User: The target is a DUF427 domain-containing protein from Rhodospirillales.

Target sequence: MTDESHRAEISMAGEPYVAKVAGVTVARSDRAMVLEEVYGEKSYPPVIYFPREDVAAESLQPTDHHSHCPIKGDASYFTVKADGEALENAAWTYPQPLPQAAAVKGYVAFYPDKVIVERA

Starting minibinder: SEEAERVIEVARELVEEMMSEEEAEEFFERVEGLDDKEKLIGFILVIAEKSSPEFRGFAKEWAEELKEMSEEEVVEELKKLIKHVGPDLYKLLQ

Here is the predicted structure of the unmutated complex.
Amino acid sequence: MTDESHRAEISMAGEPYVAKVAGVTVARSDRAMVLEEVYGEKSYPPVIYFPREDVAAESLQPTDHHSHCPIKGDASYFTVKADGEALENAAWTYPQPLPQAAAVKGYVAFYPDKVIVERA
Amino acid sequence: SEEAERVIEVARELVEEMMSEEEAEEFFERVEGLDDKEKLIGFILVIAEKSSPEFRGFAKEWAEELKEMSEEEVVEELKKLIKHVGPDLYKLLQ
Repeated sequence: MTDESHRAEISMAGEPYVAKVAGVTVARSDRAMVLEEVYGEKSYPPVIYFPREDVAAESLQPTDHHSHCPIKGDASYFTVKADGEALENAAWTYPQPLPQAAAVKGYVAFYPDKVIVERA
Repeated sequence: SEEAERVIEVARELVEEMMSEEEAEEFFERVEGLDDKEKLIGFILVIAEKSSPEFRGFAKEWAEELKEMSEEEVVEELKKLIKHVGPDLYKLLQ
């Protein structure tokens, strides 16, 4: 399946977002981006991406987990730590993204079933 | 079916390329006793998740859709995914 059936669009969220673990804020940004991904006729839930500098550095521990997306590139992962919790591989980033993901180069996103991401 | 089995064999090679030997073996054990359609669905979901973390929020919905398809339709879905994620391995299906 070529680029016509798998695509990503990135736009500014336009409002502040926060990421929380057990009530503790691990990221807060008014410069967050929204990535909307389509595969075939399927639209994935939108994902909020935080600028790296807006994520609490002490909350992210790099891991050896990696993945590859044909249109976004290679993702690197973090364990997210806060308030005695350690959520293995609960966040990711694209350090060298492919063109469709260029706008979120180095931004951090979180798995929504592990980290609460909401408007601030 | 014979076509499902052939596509599953190529999907196994792709999975081995996408994760550690230990992770791959754990997955293969989880699907070992399943019928062909359920195996095909399992491979689709693991390959999609391994290729895109954004997929995780959609996995349950897609699994329900795949269960409603015929085995032949699920075979075609897996072929499309292999073509996209592992084009060199897709050549084995041509």

Expert: The structures and binding effects discussed here are computed estimates, which only experiments could confirm.

User: Binder Phe58, in helix 4, rests against target Lys42 and Tyr44. What does F58D do?

Expert: It gives a poorer predicted binder, with no reliable placement on the target. Aspartate probably cannot replace the ring's nonpolar contact. The starting design remains the template, the sequence each replacement is made in.

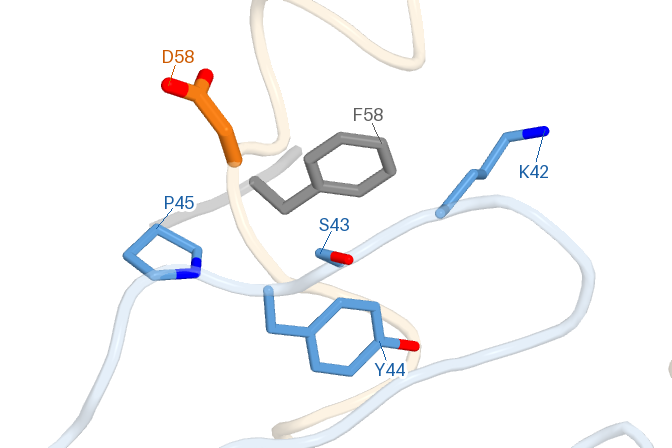
F58D (old side chain gray, new orange), overlaid on the template's pose near target Lys42 and Tyr44 (blue). Dashes in these pictures mark polar contacts in a single prediction; only those that persist from model to model count as bonds in the text.

User: Binder Glu54 forms a salt bridge with target Lys72, hydrogen-bonds to Tyr49 and Tyr94, and touches Val47 and Trp92. What about E54W?

Expert: By the model, this variant is far less likely to bind. No dependable complex emerges; tryptophan is probably too bulky and cannot pair with the lysine.

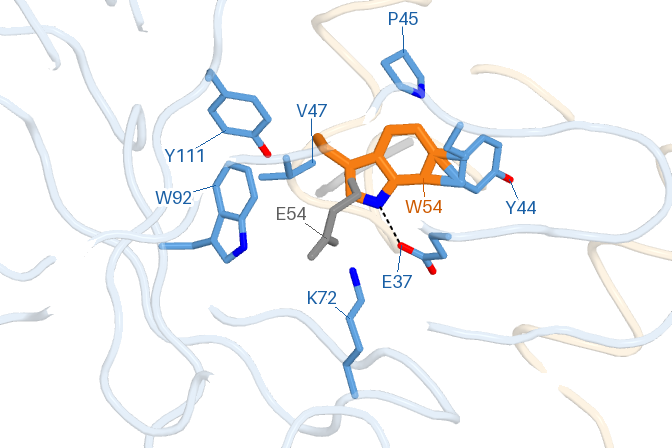
E54W among target Val47, Lys72 and Trp92.

User: And F58L, at the binder ring touching target Lys42 and Tyr44?

Expert: It is predicted to be harmless, and the template stays. Leucine reaches both residues, suggesting that another hydrophobic side chain can serve.

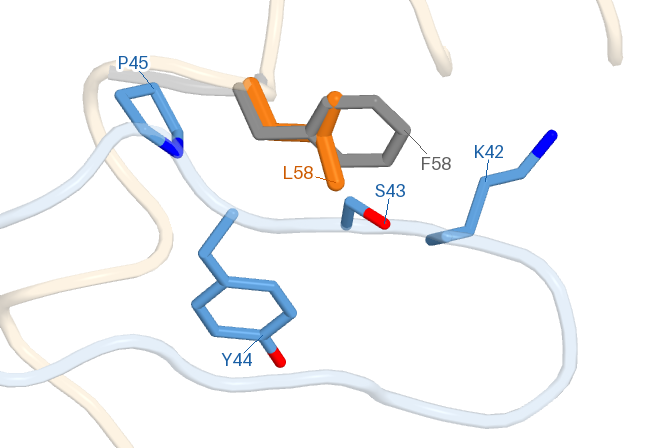
F58L beside target Lys42 and Tyr44.

User: Binder Ser51, in helix 3, shares a backbone hydrogen bond with target Cys69. How does S51M fare?

Expert: It makes a better predicted binder and becomes the template. In place of that bond, methionine lies against target His6, Cys69 and Pro70, while binder Lys50 gains contact with target Ser67. The longer side chain probably buries more surface.

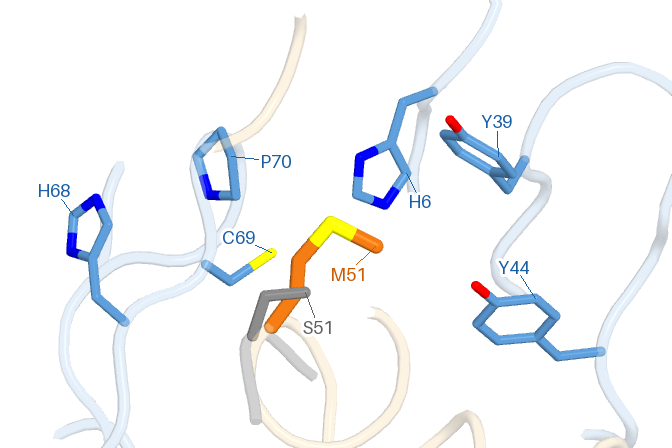
S51M near target His6, Cys69 and Pro70.

User: Binder Phe58 now touches only target Lys42. What does F58L do alongside Met51?

Expert: Here it is predicted to be harmful. Leucine meets target Lys42, Tyr44 and Pro45, but binder Met51 loses target Cys69. Leucine's effect seems to depend on the surrounding sequence.

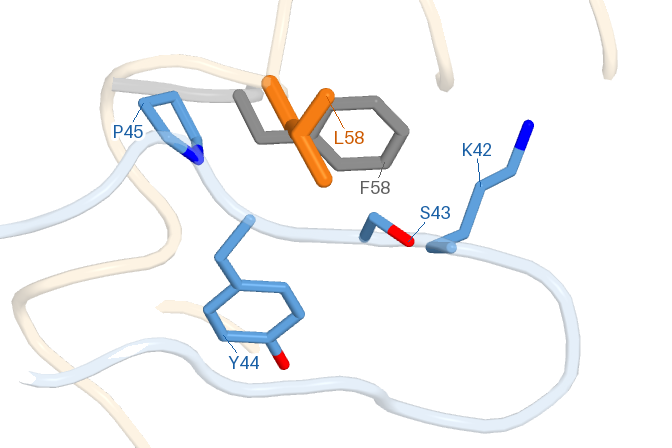
F58L in the Met51 template, beside target Lys42, Tyr44 and Pro45.

User: What if E54R reverses the binder charge paired with target Lys72?

Expert: The result is a far poorer predicted binder, whose position on the target is uncertain. Arginine would likely repel the lysine and crowd the site.

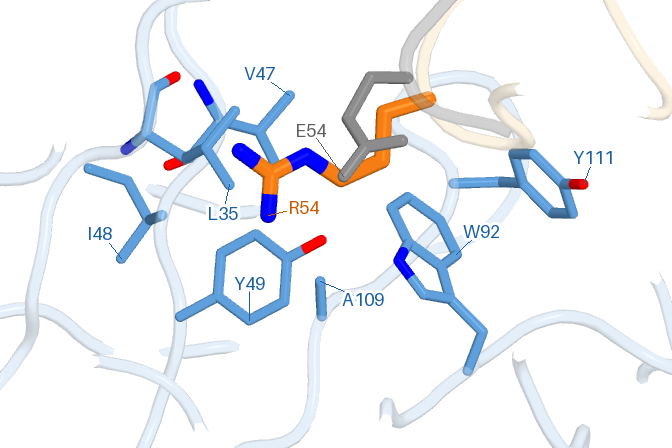
E54R overlaid on the template's pose, near target Val47, Tyr49 and Trp92.

User: How about F58E, where the binder's ring leans on target Lys42?

Expert: Binding becomes far less likely, by the model. Glutamate touches target Pro45 without pairing with Lys42. Binder Met51 and Ser52 gain contacts, but Lys50 loses target His66 and Ser67. As with aspartate, an acid seems ill suited here.

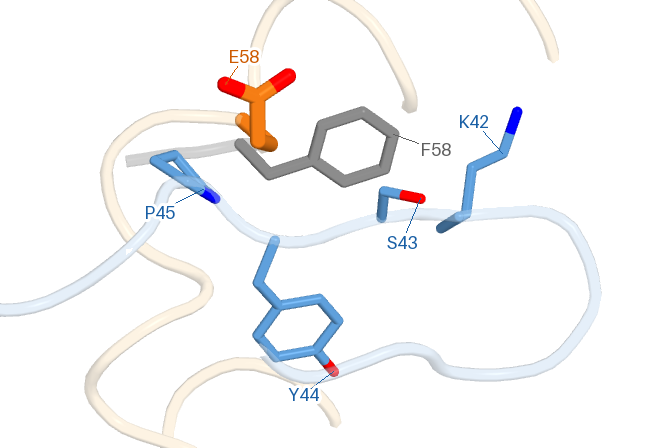
F58E near target Lys42 and Pro45.

User: E54A trims the binder side chain that bonds to target Lys72, Tyr49 and Tyr94. What follows?

Expert: The replacement is predicted to be harmful. Alanine only grazes target Tyr44, Pro45 and Val47, and binder Lys50 again loses its contacts. The missing polar bonds are the likely cause.

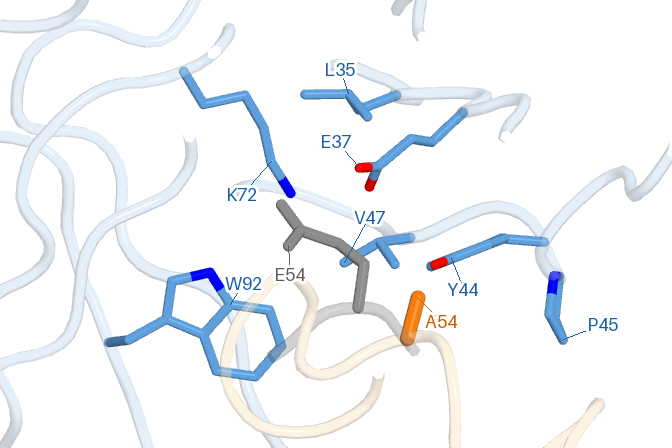
E54A near target Tyr44, Val47 and Lys72.

User: Binder His84, in helix 5, hydrogen-bonds to target His6 and touches Pro70. What about H84Y?

Expert: This variant is more likely to bind, by the model, and becomes the template. Tyrosine keeps those contacts and adds target Tyr39. Binder Met51 trades target Cys69 for Tyr39, binder Trp62 leaves Tyr39, and binder Glu49 hydrogen-bonds to target Tyr111. The larger ring may help form a cluster around Tyr39.

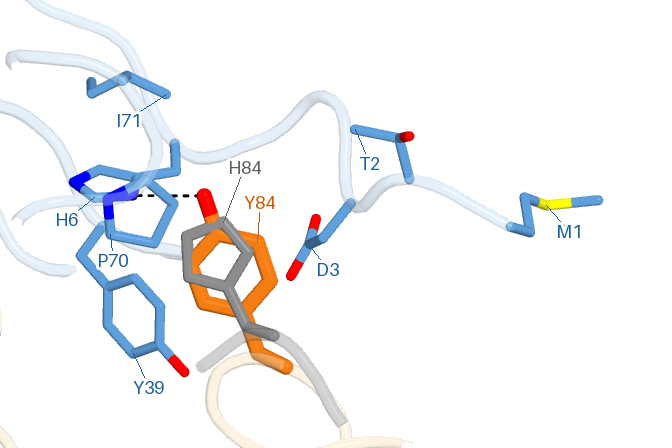
H84Y among target His6, Tyr39 and Pro70.

User: Binder Leu81, also in helix 5, now sits against target Tyr39. What does L81V do?

Expert: It yields a far poorer predicted binder that cannot be placed reliably. Valine may be too short, and its branching near the backbone suits helices less well.

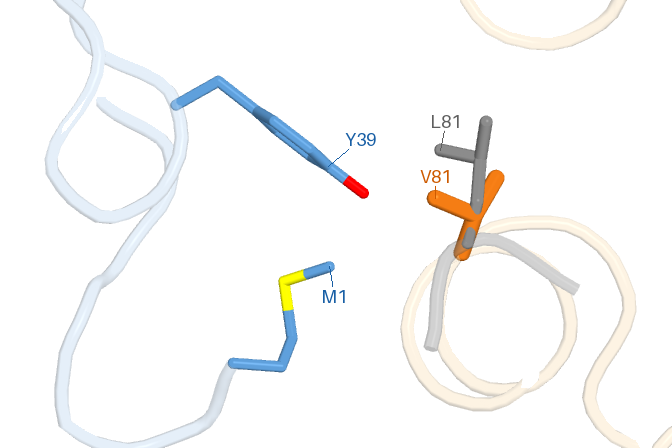
L81V near target Met1 and Tyr39.

User: Binder Ser52, in a loop, hydrogen-bonds to target Glu37 and Lys72. And S52W?

Expert: That is predicted to be very harmful, leaving no trustworthy bound arrangement. Tryptophan probably cannot fit where the small hydroxyl bonds to both charges.

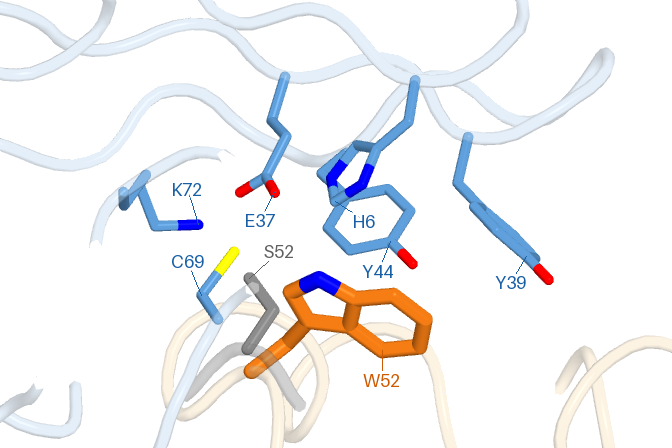
S52W near target Glu37, Tyr39 and Lys72.

User: Binder Glu23, in helix 2, just brushes target His65. What happens with E23Q?

Expert: By the model, it is far less likely to bind. Glutamine makes no lasting target contact. Binder Lys50 and Glu54 lose packing against target Ser67 and Lys72 respectively, while binder Trp62 regains target Tyr39. These shifts do not readily explain so large an effect.

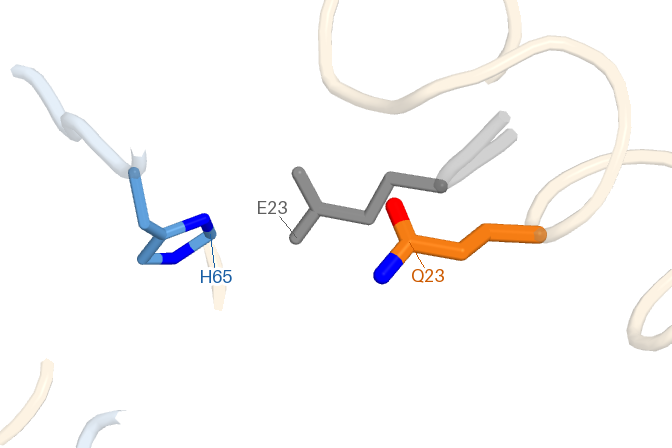
E23Q beside target His65.

User: In this template, binder Phe58 touches target Lys42 and Tyr44. How does F58I compare?

Expert: Predicted binding is about the same, so phenylalanine stays. Isoleucine keeps both contacts, apparently supplying enough nonpolar surface, although binder Glu54 loses its hydrogen bond to target Tyr94.

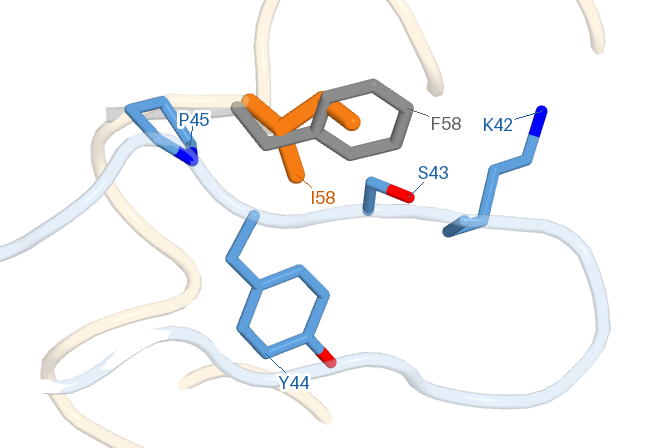
F58I beside target Lys42 and Tyr44.

User: E54D shortens the binder acid that bonds to target Lys72, Tyr49 and Tyr94. What is the effect?

Expert: It is a far poorer predicted binder. Aspartate keeps the salt bridge and the Tyr49 bond but loses target Tyr94, Leu35 and Trp92. Reach appears to matter as well as charge.

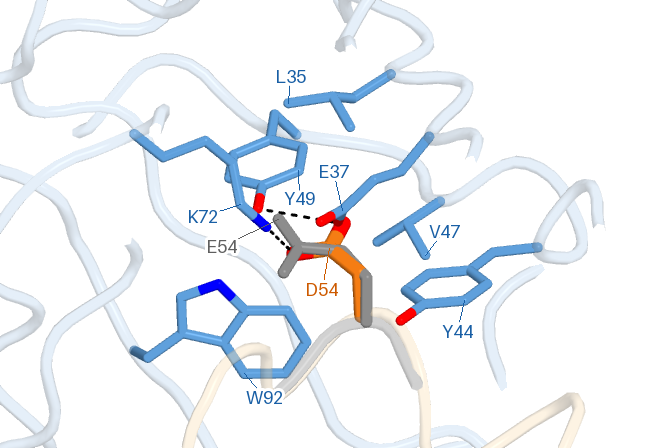
E54D among target Leu35, Tyr49, Lys72 and Trp92.

User: What about L81I, at the binder leucine against target Tyr39?

Expert: It is predicted to be harmful. Isoleucine only skims the tyrosine. Since it matches leucine in size, shape is the likely issue; like valine, it branches near the backbone.

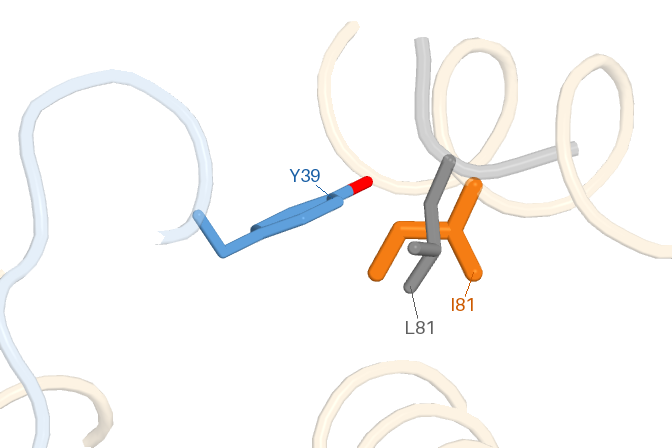
L81I beside target Tyr39.

User: Binder Arg56, in helix 4, lies on target Tyr111 and pairs with Asp113, close to Lys114. What does R56E do?

Expert: The model makes binding far less likely and finds no convincing complex. Losing the salt bridge and facing Asp113 with another acid probably outweighs any attraction to Lys114.

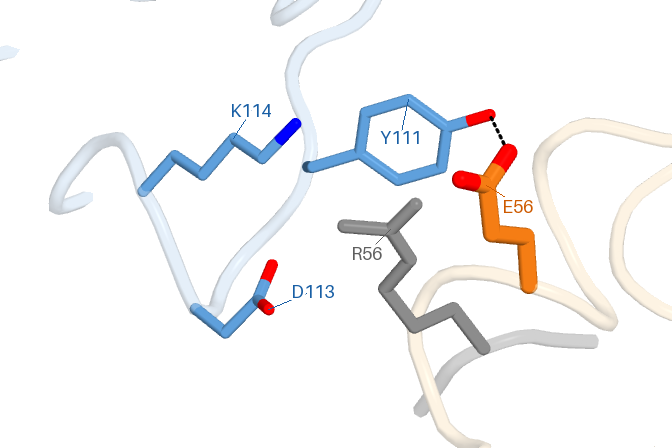
R56E near target Tyr111, Asp113 and Lys114.

User: S52G removes the binder hydroxyl bonded to target Glu37 and Lys72. How does it fare?

Expert: This variant is a poorer predicted binder. Glycine loses both bonds and makes only faint contact with target Ser67, His68 and Tyr94, as neighboring contacts rearrange. Smallness alone seems insufficient.

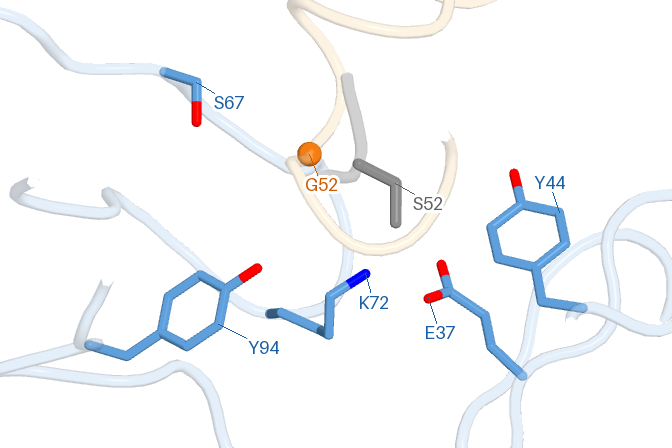
S52G near target Glu37, Ser67 and Lys72.

User: With Tyr84 present, binder Glu54 still bonds to target Lys72, Tyr49 and Tyr94. What does E54A do here?

Expert: It is predicted to be very harmful. Alanine merely brushes the site, including target Val47 and Trp92. New links from binder Lys50 to target His65 and binder Lys80 to target Glu4 apparently cannot compensate.

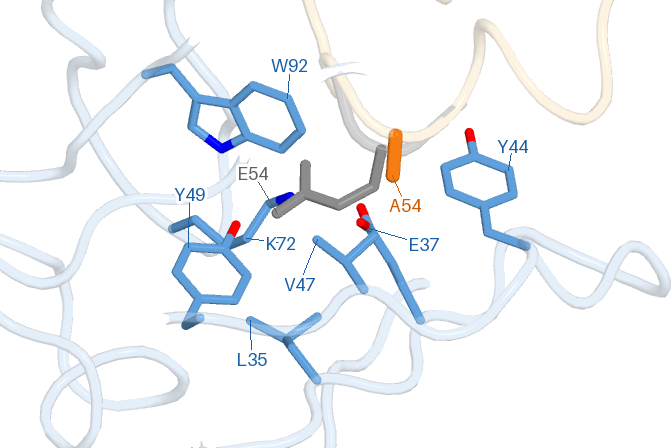
E54A in the Tyr84 template, near target Tyr49, Lys72 and Trp92.

User: Binder Ala48, in helix 3, has no consistent contact with the target. What about A48H?

Expert: The replacement is predicted to be helpful and joins the template. Histidine settles against target Tyr39, while binder Leu81 loses that contact and binder Glu49 loses its bond to target Tyr111. The ring probably covers surface that alanine cannot reach.

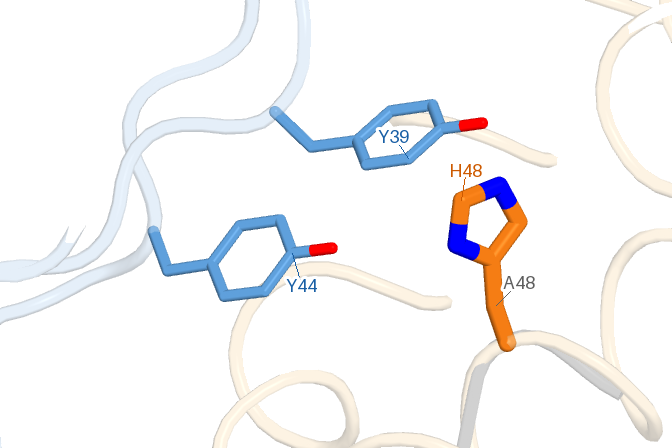
A48H near target Tyr39 and Tyr44.

User: Which design comes out best overall?

Expert: The one carrying S51M, H84Y and A48H, a far better predicted binder than the start, with a confidently modelled interface.

Its sequence: SEEAERVIEVARELVEEMMSEEEAEEFFERVEGLDDKEKLIGFILVIHEKMSPEFRGFAKEWAEELKEMSEEEVVEELKKLIKYVGPDLYKLLQ

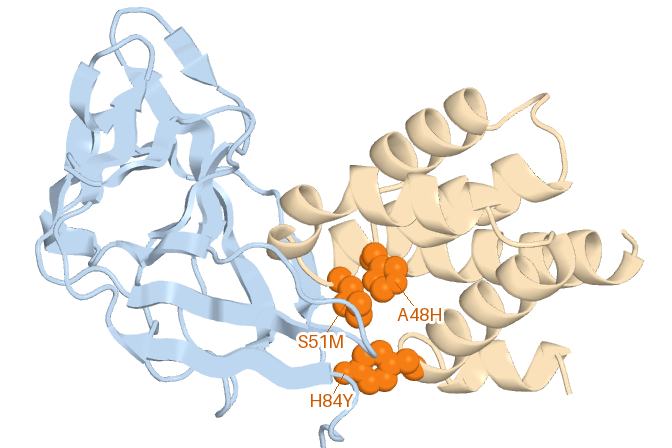
The final complex, target pale blue and binder pale orange, with A48H, S51M and H84Y as orange spheres.

User: What does this target want from a binder?

Expert: The predictions favor a precise polar core: binder Glu54 reaching target Lys72, Tyr49 and Tyr94, binder Ser52 bridging target Glu37 and Lys72, and binder Arg56 pairing with target Asp113. Beside it, they favor larger side chains, binder His48, Met51 and Tyr84, around target Tyr39, with the latter two also covering His6 and Pro70.

Binder position 58 prefers a hydrophobic residue: phenylalanine and isoleucine fare alike, while leucine depends on context. The predictions also favor keeping binder Glu23, for unclear reasons. They disfavor acids at 56 or 58, valine or isoleucine in place of Leu81, bulk or a missing hydroxyl at 52, and changes of length or charge at 54.